# Variants of a minibinder against peptidyl-tRNA hydrolase

Target, peptidyl-tRNA hydrolase: MTKQVIVVRKDLKMKKGKMTAQGSHSSLGVFLQMMNNGKSLREETPEIVNGSYTLKLDVTVGSDLDDWLRGVFRKITLAVNSEEELMDIYFKAKDRGIPVVLIEDSGLTVFNGVKTKTCLAIGPYNSEEIDKITGHLPLMS

Starting 79-residue minibinder: DRNRIDLDIVPGEGNTLIVSVTPETYDRLVDADDGVTDDEDDPENVFRFEFLVRFFELVDQGLRENVRIMEAQQAAAAQ

Folding the sequences together gives this model.
């Protein structure tokens, strides 16, 4: 069984629109990173082929990614209450080699111009392995 | 149209998918953290959500096409 987990800073009290945008960024960001050799689009510009930027997604048969893409797209949103808690989750996922993307918002619209780490996405990956990192966190409500 | 998504996904070699985005769509993806508001009807928030939906629709279609291509290749090789 596989899932993707979004971890959101509840302490920031982001409204629905901002939270939805940040969640979508993080979720998509994991795939963009996978397709761009582990680098964000800002870190490395993909190749242009016939006037379009071109990326590759490797969906190895039987992989966790393959299972998730052929299943029900299980996705869960969990909450933390501080940047410290968010970063703890981030580094635990990194240390285990689990795909993870951290979102740092520019702060221009909501956070008074202060760059702010708002959320992260983990996976898609094996649910039991993700639970070892995030199983203690409450659902975002 | 700011909500136009110019994204194409086609089978590559083996179990890969080739994902292509136009420069206009790419620029919006790169700038994802700029100008985000709390308004769910904001065109940039709509774009991000719509891109994600379209991306997974095309991934699903590409994976199904990969299966068809592999089956055709196996059938041809058996002749």
């Amino acid at each position: 069984m596989t899932k993707q987990v979004i971890v959101v800073r509840k302490d920031l009290k982001m409204k629905k629109g901002k939270m939805t945008a940040q969640g979508s960024h993080s979720s998509l960001g994991v795939f963009l990173q996978m397709m761009n050799n582990g680098k964000s689009l800002r870190e490395e510009t993909p190749e242009i082929v016939n006037g379009s930027y071109t990326l590759k997604l490797d969906v190895t048969v039987g992989s966790d990614l393959d299972d998730w893409l052929r299943g029900v797209f299980r996705k869960i949103t969990l909450a933390v209450n501080s940047e410290e808690e968010l970063m703890d989750i981030y580094f635990k996922a990194k240390d285990r080699g689990i795909p993870v993307v951290l979102i740092e918002d520019s702060g221009l619209t909501v956070f008074n111009g202060v760059k702010t780490k708002t959320c992260l996405a983990i996976g898609p990956y094996n649910s039991e392995e993700i639970d070892k990192i995030t199983g203690h966190l409450p659902l975002m409500s | 149209d700011r909500n136009r998504i110019d994204l194409d996904i086609v089978p590559g070699e083996g179990n890969t998918l080739i994902v292509s985005v136009t420069p206009e769509t790419y620029d919006r993806l790169v700038d994802a953290d700029d100008g985000v508001t709390d308004d769910e009807d904001d065109p940039e928030n709509v774009f991000r959500f719509e891109f994600l939906v379209r991306f997974f629709e095309l991934v699903d279609q590409g994976l199904r096409e990969n299966v068809r291509i592999m089956e055709a290749q196996q059938a041809a090789a058996a002749q």

The site combined an exposed strand edge (target Y53 to L57), a largely hydrophobic helical surface (target L28, F31, M35 and L69) and a polar flank (target K15, K18, H25 and R42). The binder paired its second strand with that edge, laid its second helix on the hydrophobic surface, and reached the flank with its first helix and the following loop. All structures and binding outcomes here were computed, and none came from an assay.

## Round 1: L17R and F51K

Binder strand residue L17 had touched target L57 and shared a backbone hydrogen bond with it, while F51, in the second helix, had rested on target L28. Versus the running best, initially the starting design, this variant was predicted to bind far worse. No reliable pose emerged. Placing charges against hydrophobic surfaces was a plausible cause, and neither mutation was kept.

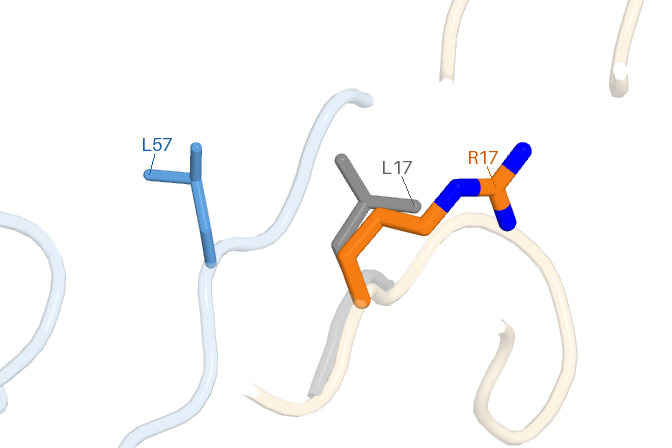
L17R is shown beside target L57, with the old side chain gray, the new one orange and the target blue. Only one of the repeated predictions is pictured each time, with dashes for its possible hydrogen bonds; the text follows the consensus of the predictions, so the two can differ.

## Round 2: E40P and V59F

Binder loop residue E40 had formed a salt bridge with target K16, and second-helix V59 had contacted target L57 and L69. The mutations weakened the predicted interaction and were dropped. P40 made no lasting contact, while F59 retained both partners. The lost charge, a stiffer loop or crowding by the ring could each have contributed.

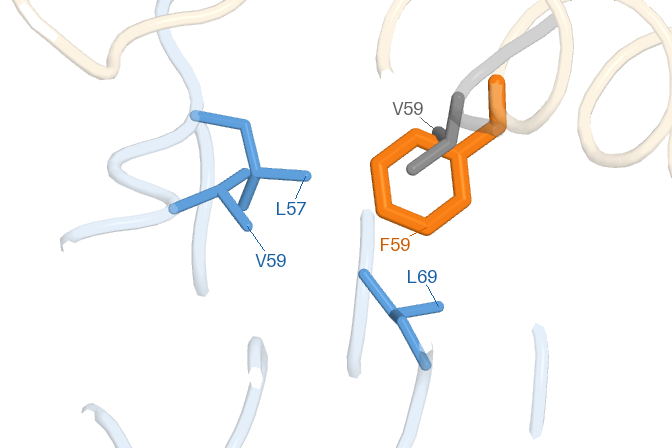
Binder V59F is shown with target L57, V59 and L69.

## Round 3: L17I and V21M

Binder strand residues L17 and V21 had engaged target L57 and Y53, respectively, through both backbone and side chain. The variant's modelled interaction lost strength against the running best, which stayed in place. Both backbone hydrogen bonds survived, but both side-chain contacts disappeared. Isoleucine, which branches nearer the backbone, may have fitted less well, although its effect was not isolated.

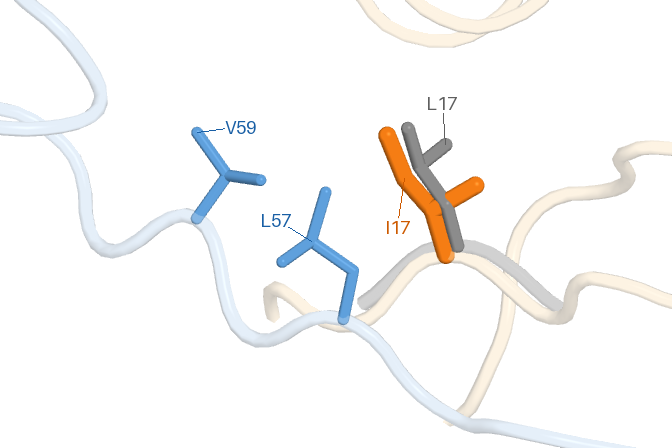
L17I is shown with target L57 and V59.

## Round 4: I18F and V19G

In the binder strand, I18 had only grazed target T54 to K56, whereas V19 had packed against target M35 and L55. Predicted binding moved sharply downward, and the pair was discarded. F18 reached target K56, while G19 retained only the backbone hydrogen bond to target L55. Glycine probably left a cavity and loosened the strand, though the phenylalanine could have shared responsibility.

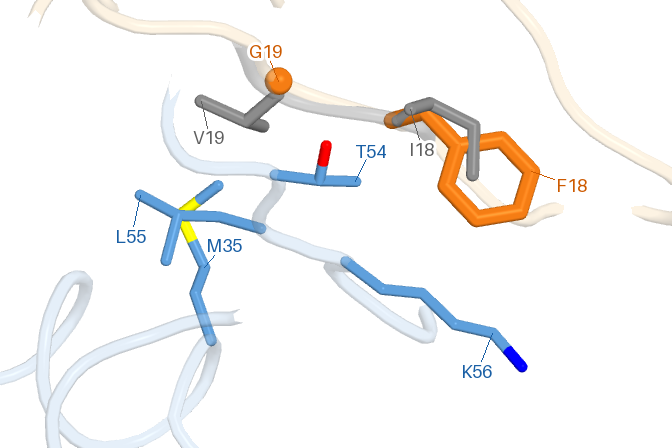
V19G and I18F are shown with target M35, T54, L55 and K56.

## Round 5: P23L and L52T

P23, in the binder's first helix, had lain against target Y53, and L52, in the second, against target S24 and L28. Compared with the running best, the variant was expected to bind much more weakly and was set aside. It could not be placed reliably on the target. Losing proline's rigidity or leucine's hydrophobic reach might have been responsible.

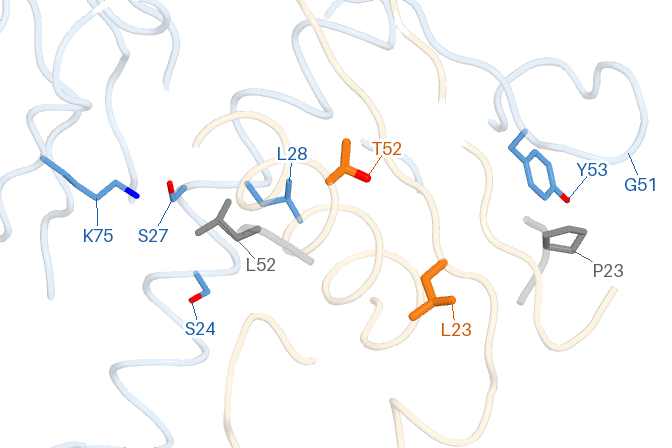
L52T and P23L are shown with the variant laid onto the earlier pose, near target S24, L28 and Y53.

## Round 6: V21M and E71R

Binder strand residue V21 had touched target Y53, while E71, late in the second helix, had no stable partner. Together the mutations strengthened the predicted interaction, giving a new running best. M21 kept only the backbone bond to target Y53, and R71 remained unengaged. Elsewhere, binder L29 gained target L32 and binder E40 gained target G17, but the contacts did not clearly explain the improvement.

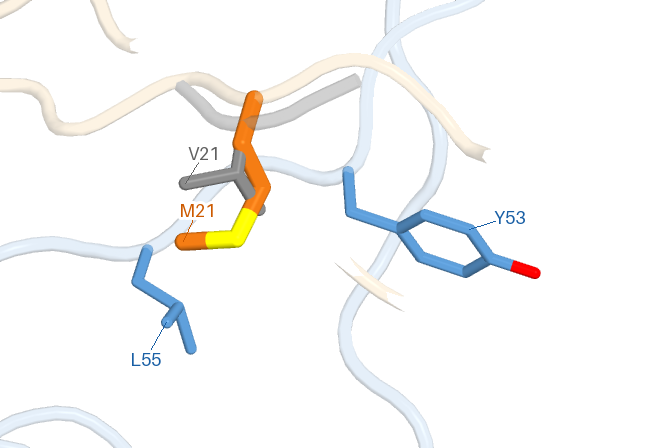
V21M is shown with target Y53 and L55.

## Round 7: S20T and V30L

Binder strand residue S20 had skimmed target S52 to T54, and first-helix V30 had contacted target L41 and R42. The computed interaction roughly kept the strength of the running best, which was retained. T20 packed against target T54, while L30 lost its packing on target R42 but kept a backbone hydrogen bond to it. These small changes may have offset each other.

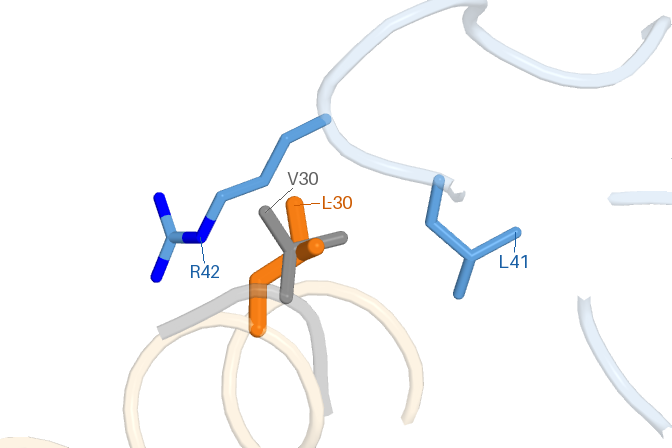
V30L is shown with target L41 and R42.

## Round 8: E40R

In the running best, binder loop residue E40 had rested against target G17. Predicted binding showed no clear movement, and the mutation was not adopted. R40 only brushed the same glycine. Tolerance of a charge reversal suggested that this side chain contributed little in this background.

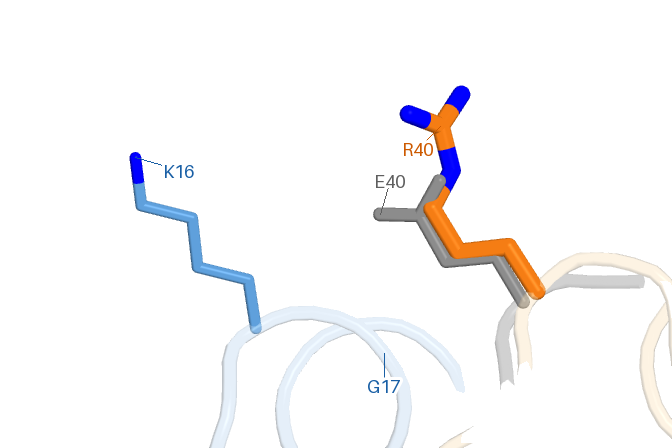
E40R is shown with target K16 and G17.

## Round 9: D31Y and T37K

Binder D31, in the first helix, had scarcely reached target R42, and loop residue T37 had lightly touched target G17, K18 and T109. Versus the running best, the variant was predicted to bind about equally well and was not kept. Y31 stayed marginal, and K37 settled against target T109. Both positions were probably too peripheral to matter much.

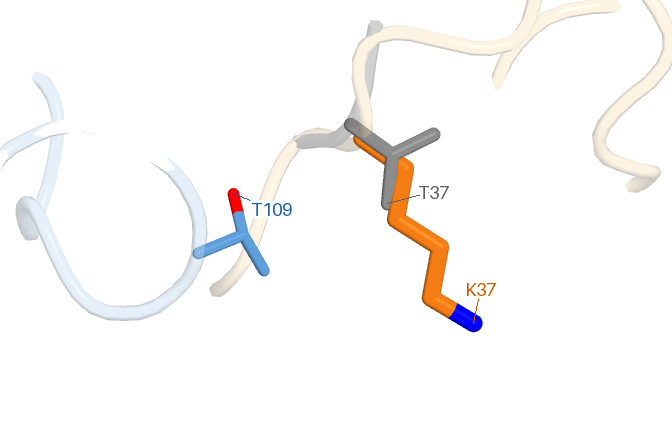
T37K is shown with target T109.

## Round 10: V19I and T37N

Binder strand residue V19 had sat against target M35 and L55, while loop residue T37 had made only glancing contacts. The mutations left the modelled interaction essentially alone and were not carried forward. I19 added target K56 and L57, and N37 met target T109. Valine apparently already supplied the useful packing at position 19.

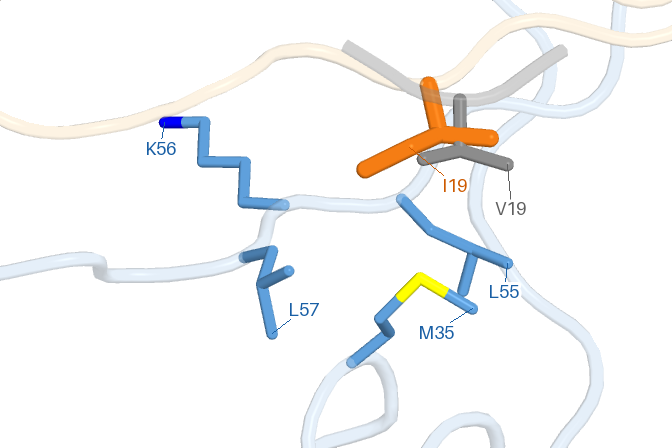
V19I is shown with target M35, L55, K56 and L57.

## Round 11: Y26I and F55W

Binder Y26, in the first helix, had contacted target L41, P46 and Y53 and hydrogen-bonded to the L41 backbone. Second-helix F55 had covered target L28, F31 and M35. The predicted interaction lost strength against the running best, so both mutations were rejected. I26 gave up the hydrogen bond and target P46, whereas W55 kept all three partners. Loss of the tyrosine was a plausible cause, but tryptophan's bulk could not be excluded.

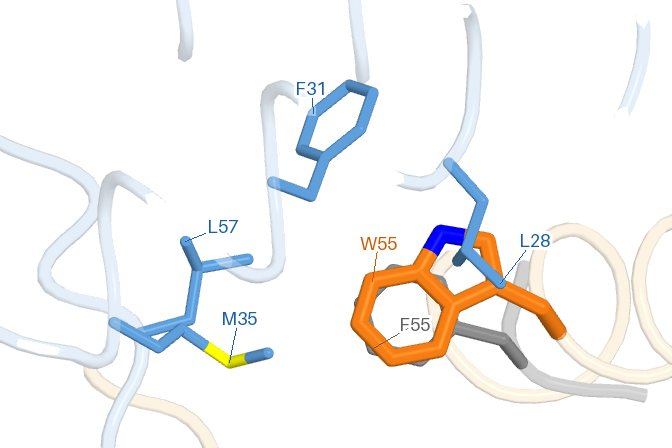
F55W is shown with target L28, F31, M35 and L57.

## Round 12: D33M

Binder D33, in the first helix, had made a hydrogen bond to target H25 and a salt bridge with target R42. Predicted binding moved upward, and this single mutant became the running best. M33 packed against target H25 and L32, and the pose shifted, bringing binder F49 against target K18. Methionine's flexible, nonpolar chain may have suited this spot better than a carboxylate, which is costly to strip of water.

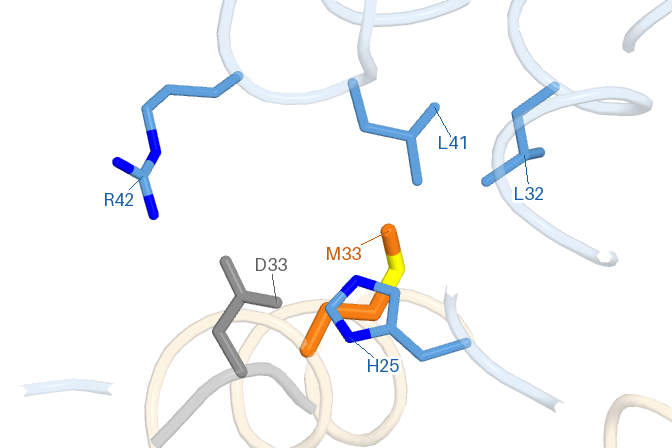
D33M is shown with target H25, L32, L41 and R42.

## Round 13: M33G and L63Y

Binder M33 had lain against target H25 and L32, and second-helix L63 against target F31, L57 and L69. Relative to the running best, the variant was computed to bind worse and was dropped. In a shifted pose, G33 hardly touched the target, while Y63 contacted target V59, D66, L69 and R70 and hydrogen-bonded to D66. That bond seemingly could not repay the hydrophobic packing lost across the two positions.

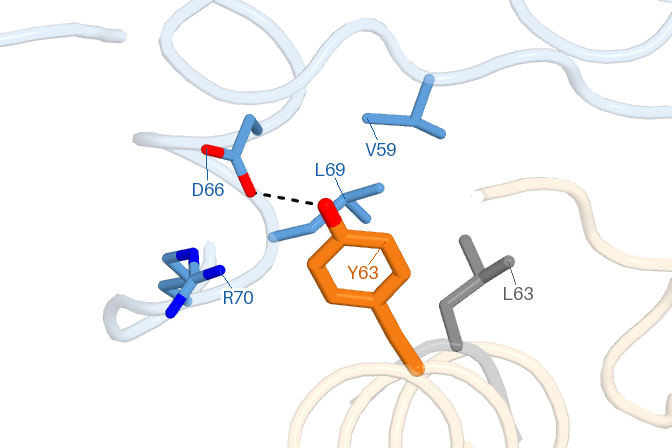
L63Y is shown with the old binder laid onto the new pose, beside target V59, D66, L69 and R70.

## Round 14: V36I

Binder loop residue V36 had shared a backbone hydrogen bond with target S106. The mutation left the predicted interaction about as it was, and valine was retained. I36 preserved the bond and reached target Q22. One extra carbon against a polar neighbour presumably offered little.

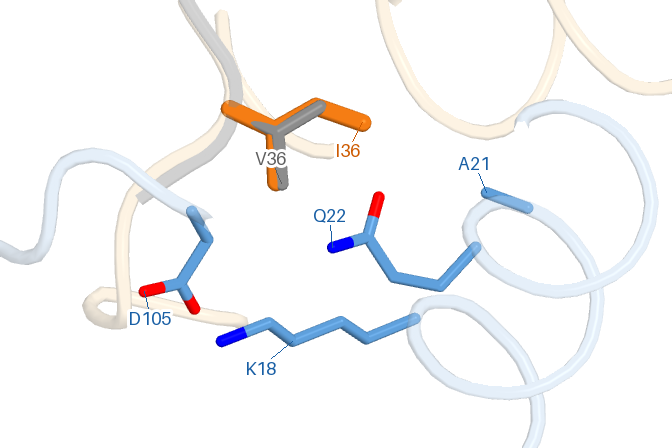
V36I is shown with target K18, A21, Q22 and D105.

## Round 15: F49Q and F56N

In the binder's second helix, F49 had touched target G17, K18 and A21, and F56 had touched target S24, S27, L28 and F31. The modelled interaction gained strength over the running best, and both mutations were kept. Q49 retained target G17 and A21, N56 retained target S24 and L28, and binder V36 and D38 gained contacts on the polar flank. Smaller polar side chains may have suited this partly polar surface and let the loop settle, though neither mutation was tested alone.

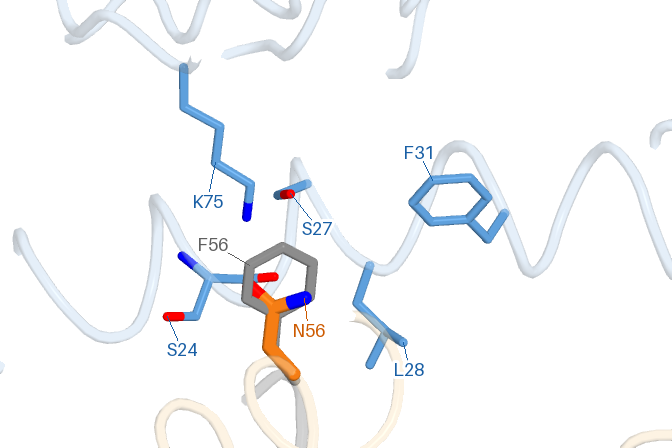
F56N is shown with target S24, S27, L28, F31 and K75.

## Round 16: S20K

Binder strand residue S20 had by then rested against target T54. Expected binding stayed about level, and the running best stood. K20 contacted both target S52 and T54, but probably remained too exposed to solvent to add much.

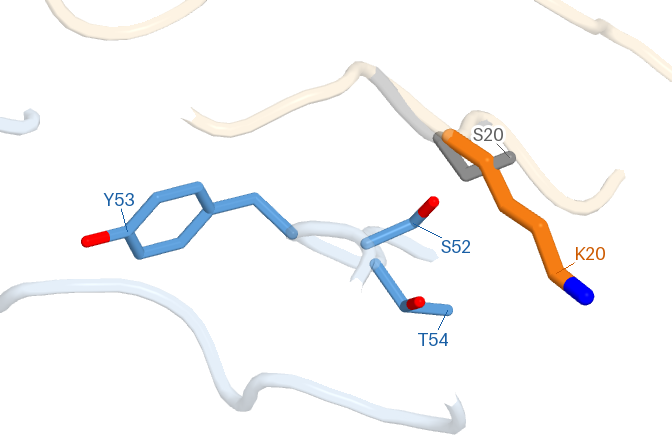
S20K is shown with target S52, Y53 and T54.

## The best design and what the predictions favored

The overall best came from round 15. It carried V21M, D33M, F49Q, F56N and E71R, and was predicted to bind far better than the start, with a confidently modelled interface.

Final sequence: DRNRIDLDIVPGEGNTLIVSMTPETYDRLVDAMDGVTDDEDDPENVFRQEFLVRFNELVDQGLRENVRIMRAQQAAAAQ

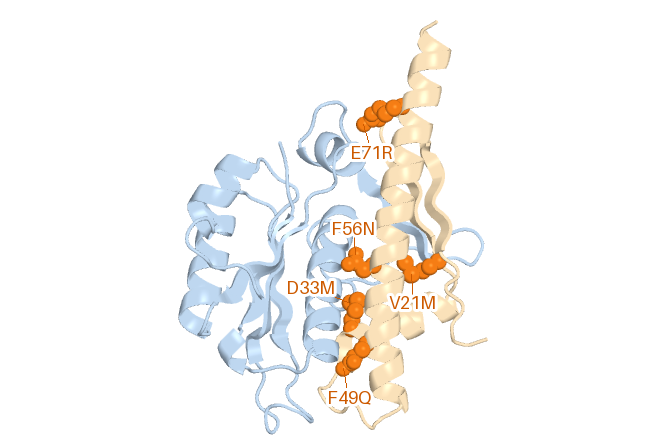
The final complex is shown with the target pale blue, the binder pale orange and side chains differing from the start as orange spheres.

The predictions favored backbone pairing of binder positions 15, 17, 19 and 21 with target V59, L57, L55 and Y53, supported by leucine at 17 and valine or isoleucine at 19. In the binder's first helix, they favored keeping P23 and Y26 against target Y53 and placing methionine at 33 against target H25, the only gain traced to a single mutation.

Along the second helix, the preferred design kept hydrophobic binder L52, F55, V59 and L63 over target A21, L28, F31 and L69, with smaller polar residues at 49 and 56. Binder D60 and R71 ended in salt bridges with target K75 and D66, although their individual worth was untested.

Extra contacts at binder positions 20, 36 and 37 brought no clear predicted benefit. The changes to avoid, all inferred from paired mutations, were chiefly charges at 17 and 51, glycine at 19 or 33, leucine at 23 with threonine at 52, loss of the tyrosine at 26, and bulkier aromatic side chains at 55, 59 or 63.